The target is a coiled coil domain-containing protein.

Target sequence: MSDKKLYEQKIQAEFDTCKAQVDKFKAEASGASANAQIEMHKQIKQLEDKMKEGQAKLAELVAASEEKFDAMKKGVESIWQSTKSTLHHASKHFGK

Starting minibinder sequence: SEPLLFELIELIERIFSLITELLEAVINGDDEKAEELAKEIMELNGKMQDVVEKMEEEEEHHH

Here is the predicted structure of the unmutated complex.
Amino acid sequence: MSDKKLYEQKIQAEFDTCKAQVDKFKAEASGASANAQIEMHKQIKQLEDKMKEGQAKLAELVAASEEKFDAMKKGVESIWQSTKSTLHHASKHFGK
Amino acid sequence: SEPLLFELIELIERIFSLITELLEAVINGDDEKAEELAKEIMELNGKMQDVVEKMEEEEEHHH
């Protein structure tokens, strides 16, 4: 129970970190043409919405059963860490 | 490098959409679909890494 809750909190914090990294893409977009800025902000909004959907689905899985949560943790963790690492790497190019 | 930034954002959006589908497949007990989605996500992560490498190369060549 507490491990499951701590994992949920960790994932929520990591989604917030990814959101902050996406905000750096918004800042980079300010150097683009006006039409490109509009399209980038639209795509970033769609990305943010997809991230919120993933957070909600994770909360649903955590509530469902400990066995499905445990399977999700093992099966998804490496995918999540790979995505997070690449997103962090990309965001550093815009933070300079 | 607006085109590479657009490509990166599009890949990230697609990866998060597939993560949501993966989680749904796990909830439904559809292990075969979950495996297929996991493979697709890892493939897109590879493409995302390629885009980042291209962005790094562009920055080096501008100087």

Every structure and change in binding described here is computed, not measured.

## Variant 1: N45Q

What does N45Q, in the binder's second helix, do?

Result: The variant ranks lower. Binder N45 hydrogen-bonds to target T83, and the longer glutamine may fit that partner poorly, although the variant cannot be placed reliably. The starting sequence remains the working design.

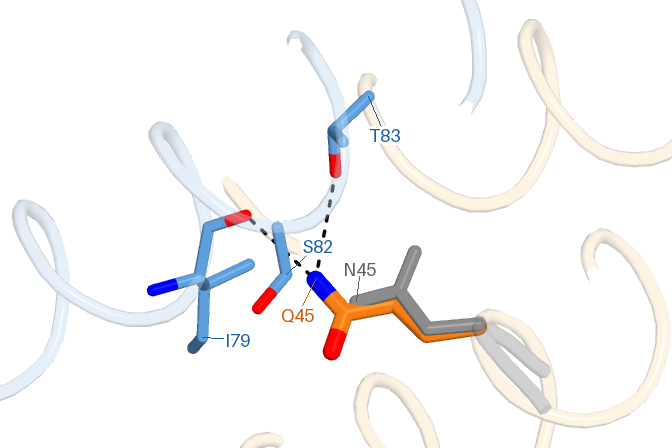
N45Q, with the old side chain in gray, the new in orange, and target I79, S82 and T83 in blue. The close-ups each come from a single predicted structure, whose polar contacts are dashed; some don't hold up in repeat predictions, and the text doesn't count them.

## Variant 2: L8F, E24D

How do L8F and E24D, both in the first helix, fare?

Result: The ranking is about the same, and neither is kept. Binder F8 adds target L87 to its neighbors F25 and A90, and D24 forms a salt bridge with target K57. Losses elsewhere, including binder Q49's hydrogen bond to target T86, may offset these gains.

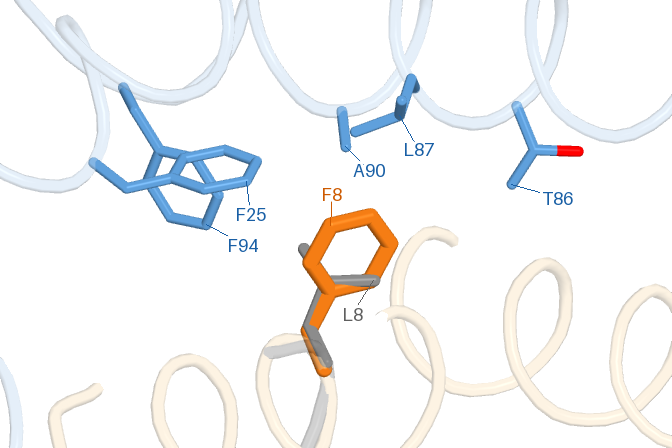
L8F among target F25, L87, A90 and F94.

## Variant 3: L23I, I27K

What if the end of the first helix takes L23I and I27K?

Result: The pair is expected to hurt and is dropped. Binder L23 lies against target K57, L58 and V76, and I27 against target K57, E60 and L61. No dependable structure emerges, but altered branching or added charge could disturb this partly hydrophobic patch.

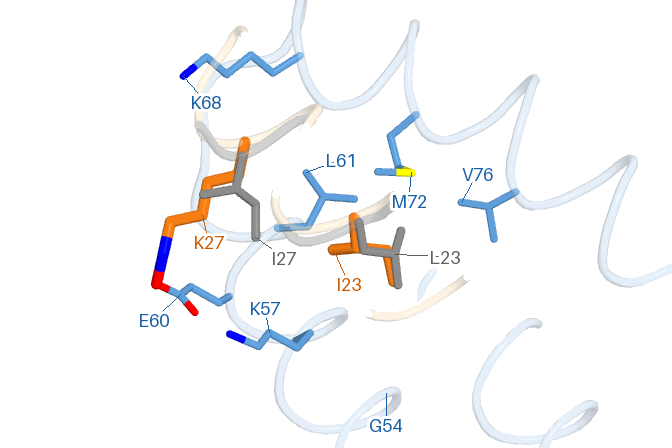
L23I and I27K near target K57, E60, L61 and V76.

## Variant 4: E13A

What happens with E13A, midway along the first helix?

Result: The variant ranks far higher and becomes the working design. Alanine keeps glutamate's contact with target L47 and gives up Q46. Binder I9, F16 and I19 gain target F25, C18 and W80, respectively, suggesting that removing a long, charged side chain lets the hydrophobic face settle better.

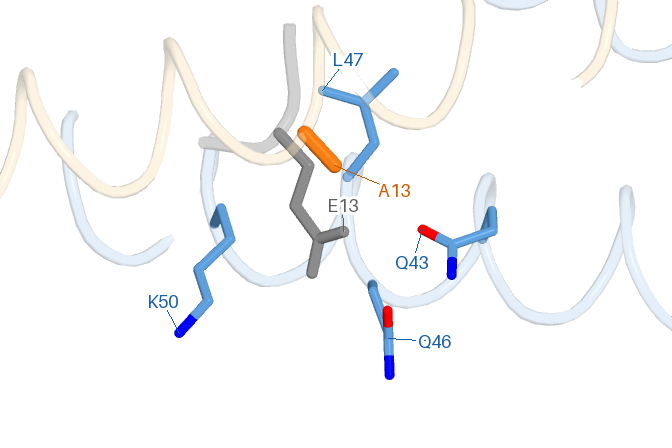
E13A beside target Q43, Q46, L47 and K50.

## Variant 5: F6L, I12H

How does the first helix respond to F6L and I12H?

Result: Binding is less likely, by the model, so neither is kept. Binder L6 retains target E39 and M40 but loses Q43. H12 meets the same target residues as isoleucine, F25, L47 and L87, whose hydrophobic side chains may suit a polar ring less well.

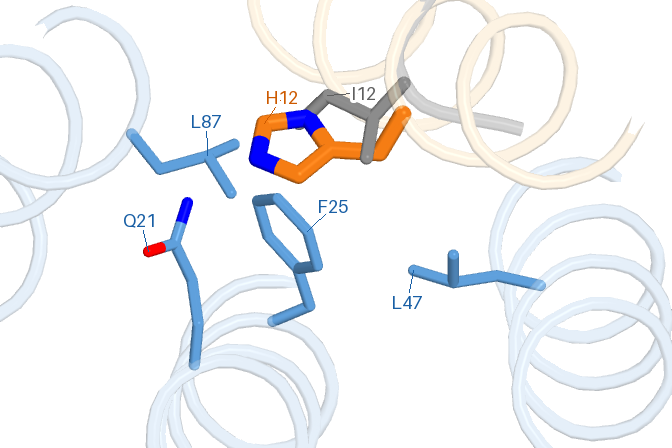
I12H among target Q21, F25, L47 and L87.

## Variant 6: S17Q, I27R

What follows from S17Q and I27R in the same helix?

Result: They are predicted to be very damaging and are discarded. Binder S17 touches target K50, while I27 sits by target K57 and K68. Arginine might be repelled by those lysines, but there is no trustworthy complex to inspect.

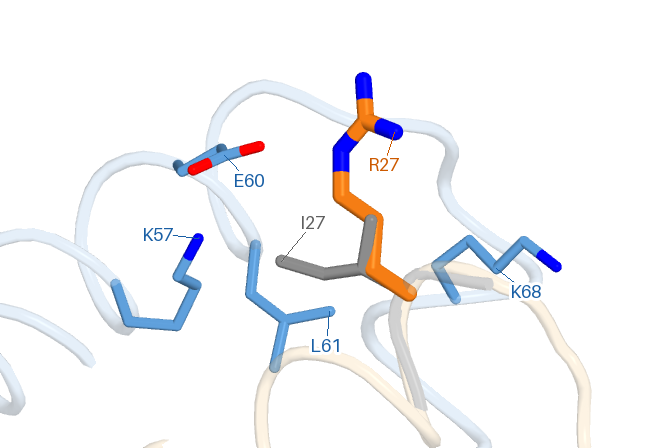
I27R laid onto the earlier design's pose, near target K57, E60, L61 and K68.

## Variant 7: L8F, I27K, M48L

What if L8F and I27K join M48L in the second helix?

Result: This combination ranks far lower and is dropped, its placement uncertain. Binder M48 originally rests on target T86, and L8F was tolerated in variant 2. A positive charge at binder position 27 is the recurring suspect, though it is never tested alone.

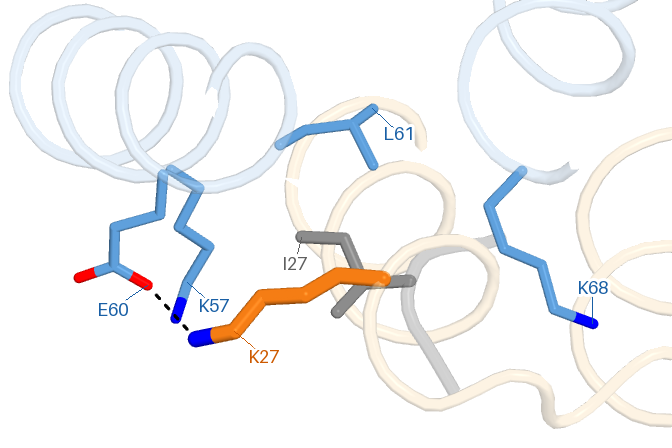
I27K near target K57, E60, L61 and K68.

## Variant 8: I12Y, A13Y

How do the neighboring mutations I12Y and A13Y fare?

Result: They are predicted to destabilize the complex and are not kept. Binder Y12 loses target F25 but hydrogen-bonds to the backbone of L87, while Y13 reaches beyond target L47 to Q46 and K50. Binder I9, F16 and V26 lose contacts, so the rings may be unsettling the helix's fit.

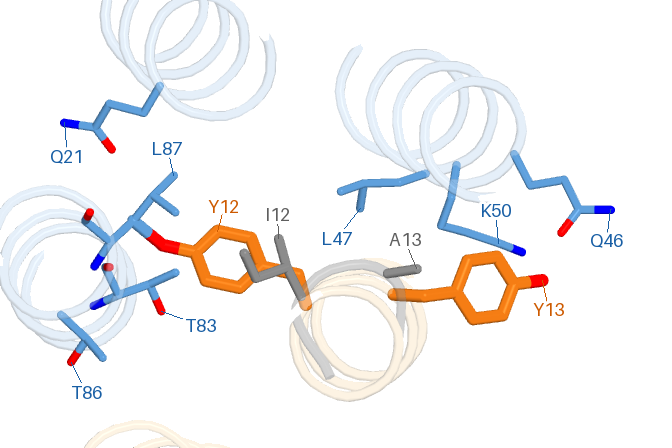
I12Y and A13Y with target Q46, L47, K50 and L87.

## Variant 9: E24W

What does E24W do, late in the first helix?

Result: It is expected to hurt greatly and is discarded. Binder E24 lies against target K57, where aspartate was tolerated in variant 2. Lost negative charge or added bulk could be responsible, but the modelled arrangement is too uncertain to tell.

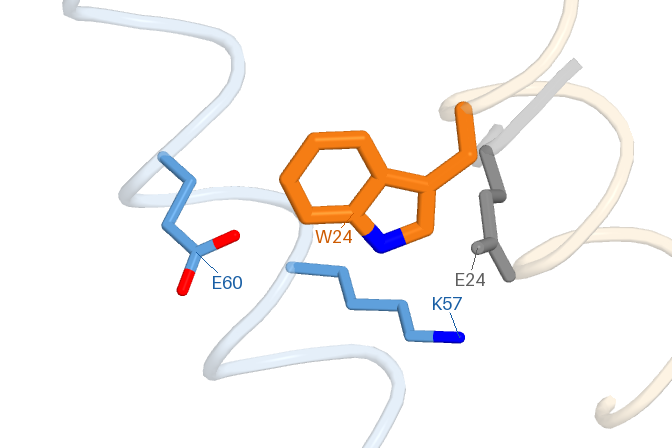
E24W beside target K57 and E60.

## Variant 10: F6L, I27Y, N45E

What comes of changing both helices with F6L, I27Y and N45E?

Result: The set is predicted to be advantageous and enters the working design. Binder E45 keeps asparagine's hydrogen bonds to target S82 and T83, adds one to the T83 backbone, and reaches T86. Y27 lies against target L61 and K68, leaving K57 and E60, while L6 again loses target Q43. The richer polar network may help, but no mutation can be credited separately.

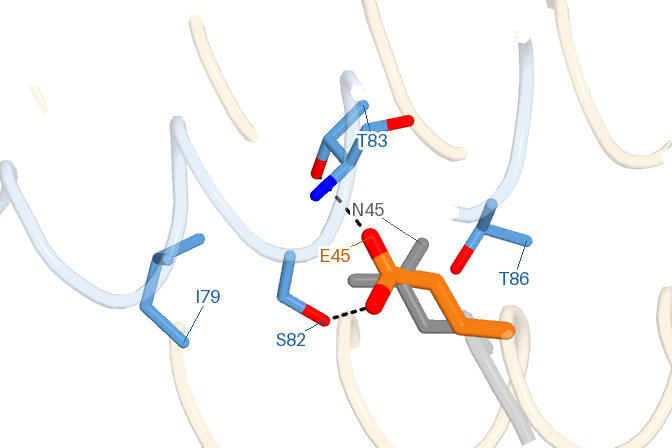
N45E with target I79, S82, T83 and T86.

## Variant 11: L5Y, I9W, T20D

How does the first helix take L5Y, I9W and T20D?

Result: By the model, binding becomes far less likely, and all three are dropped. Binder L5 and I9 share target M40, and T20 hydrogen-bonds to the backbone of target K50, beside E53. Crowding by the rings and repulsion between aspartate and E53 are plausible, though no reliable structure shows either.

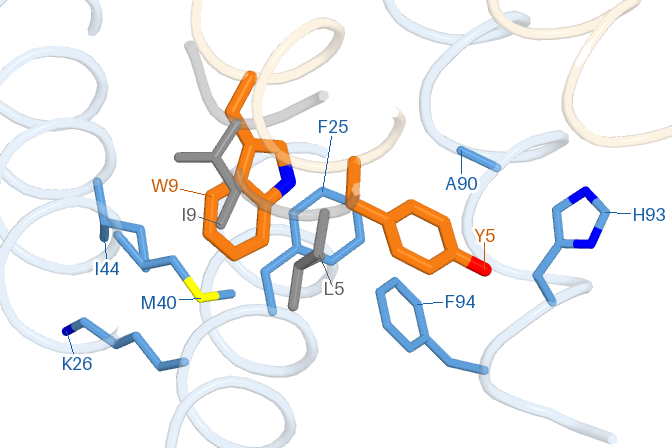
I9W and L5Y near target F25, M40, I44 and F94.

## Variant 12: L8S, E10Q, F16L

What about L8S, E10Q and F16L along that helix?

Result: The variant ranks far lower and is set aside. Binder F16 spans target C18, L47, M51, W80, T83 and L87, whereas leucine reaches only L47 and M51. S8 loses target F25 and A90, and Q10 still touches target Q43. Diminished hydrophobic packing is the likely cost.

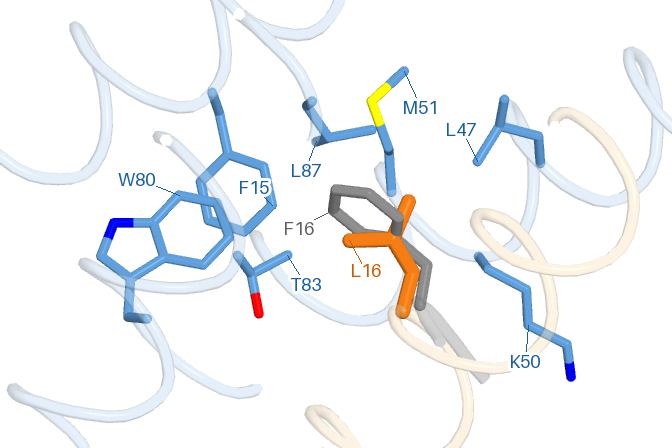
F16L among target L47, M51, W80, T83 and L87.

## Variant 13: T20V, Q49E, M55I

What happens when T20V accompanies the second-helix mutations Q49E and M55I?

Result: Together they are predicted to stabilize the complex, and all are carried forward. Binder V20 trades a hydrogen bond to the target K50 backbone for packing against that residue. E49 hydrogen-bonds to target H89, where glutamine only grazed T86, and I55 meets target F94 more lightly than methionine did. Which change matters most is unresolved.

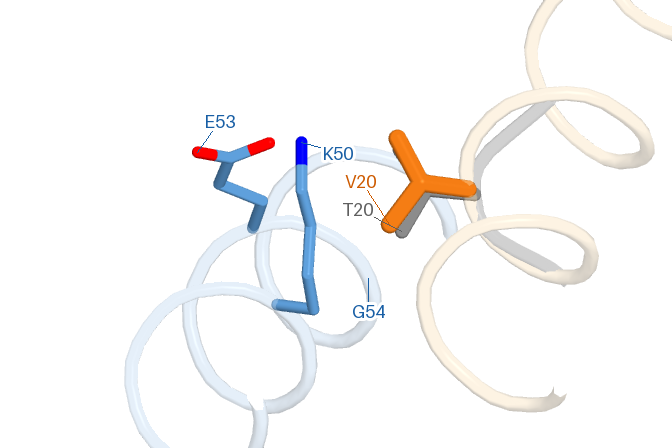
T20V beside target K50, E53 and G54.

## Variant 14: S17D

Does S17D, in the middle of the first helix, make a difference?

Result: It is predicted to be tolerated, ranking about level, and is not adopted. Aspartate keeps serine's contact with target K50 and adds a salt bridge. Such pairs often yield little when water competes for the charges, which may apply here.

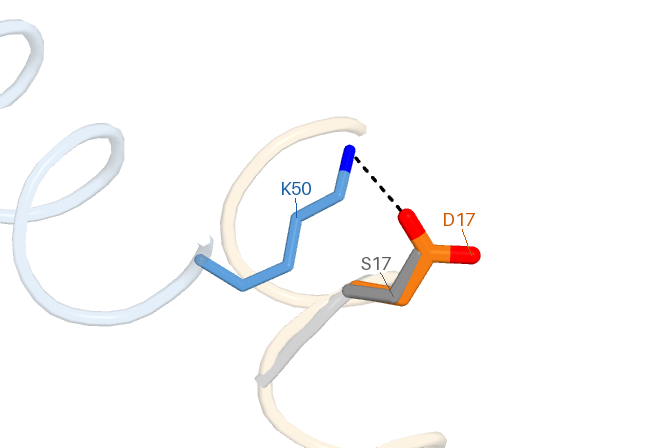
S17D next to target K50.

## Variant 15: L5Y, I15L, E56F

How do L5Y, I15L and E56F fare together?

Result: They are predicted to destabilize the complex severely, and none is kept. In the working design, binder L5 contacts target E28, M40 and F94, I15 brushes target T83, and E56 hydrogen-bonds to target H93. Phenylalanine cannot make that bond, and tyrosine may fit poorly, but the variant has no dependable placement to confirm this.

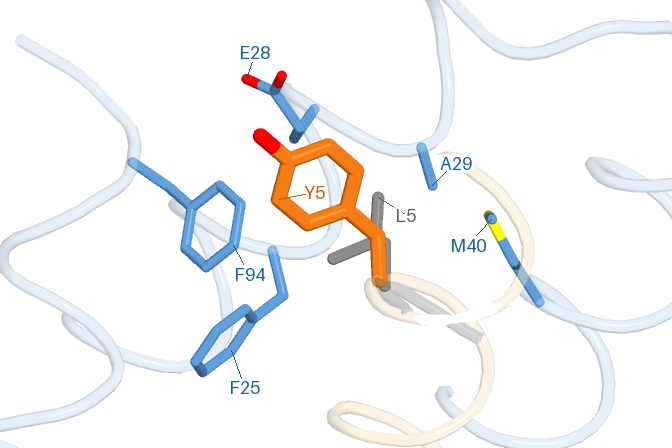
L5Y laid onto the earlier design's pose, near target F25, E28, M40 and F94.

## Variant 16: L5F, E10I

What do L5F and E10I do near the binder's N-terminus?

Result: The ranking barely moves, so the working design stays. Binder F5 keeps target E28 and F94 but loses M40. I10 still touches target Q43 and removes a negative charge close to target E39, so gain and loss may cancel.

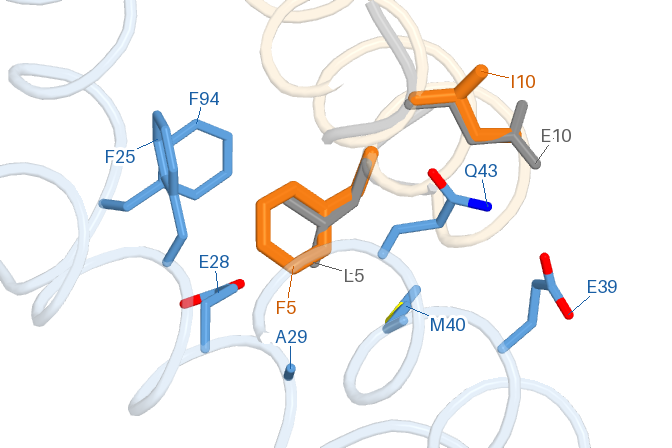
L5F and E10I with target E28, E39, M40, Q43 and F94.

## Variant 17: L5F, L8V

And if L5F is paired with L8V, one helical turn away?

Result: This variant ranks higher and becomes the working design. Binder F5 exchanges target M40 for H93, while V8 keeps target F94 and loses F25 and A90. Binder I9 gains target F94, and I55 settles against target H93. Since L5F brought no net gain with E10I, the smaller valine may be making room for the ring.

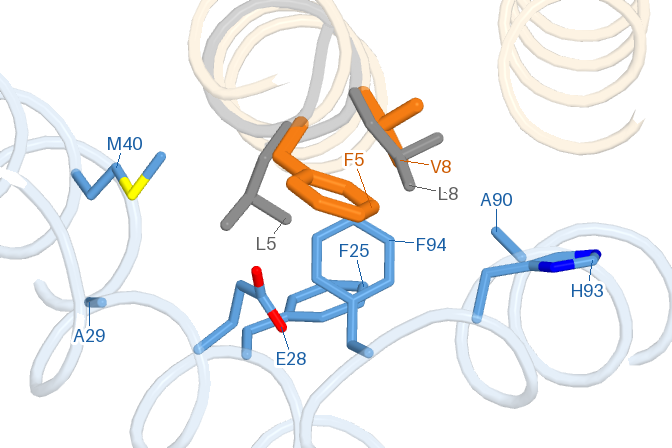
L5F and L8V among target F25, E28, A90, H93 and F94.

## What the predictions favor

The best design overall is variant 17, which ranks far higher than the start and carries L5F, F6L, L8V, E13A, T20V, I27Y, N45E, Q49E and M55I.

Final sequence: SEPLFLEVIELIARIFSLIVELLEAVYNGDDEKAEELAKEIMELEGKMEDVVEKIEEEEEHHH

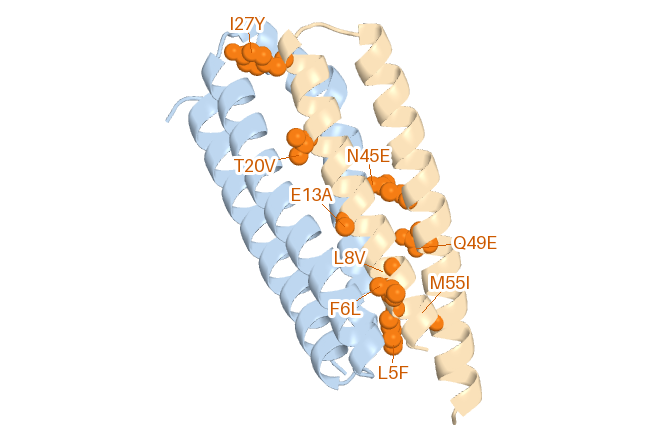
The final complex, with the target in pale blue, the binder in pale orange and side chains that differ from the start as orange spheres.

The predictions favor a hydrophobic face along the binder's first helix. At its center, I9, I12 and aromatic F16 cover target F25, L47, M51, W80 and L87. Beside them, position 13 does best small: E13A is the only gain traced to a single mutation. At one end, binder F5 and V8 meet target F94. Toward the other, V20 rests on target K50 and E53, and L23, V26 and Y27 gather around target L61.

On the second helix, the favored design uses glutamates as polar partners, with E45 bonding to target S82 and T83, E56 to target H89 and H93, and E59 to target H93 and K96. Extra salt bridges from binder positions 17 and 24 come with no clear predicted benefit.

Single mutations argue against tryptophan at binder position 24 and glutamine at 45. Combined mutations, less conclusively, argue against a positive charge at 27, tyrosine at 5, polar rings at 12 or 13, and a smaller side chain at 16.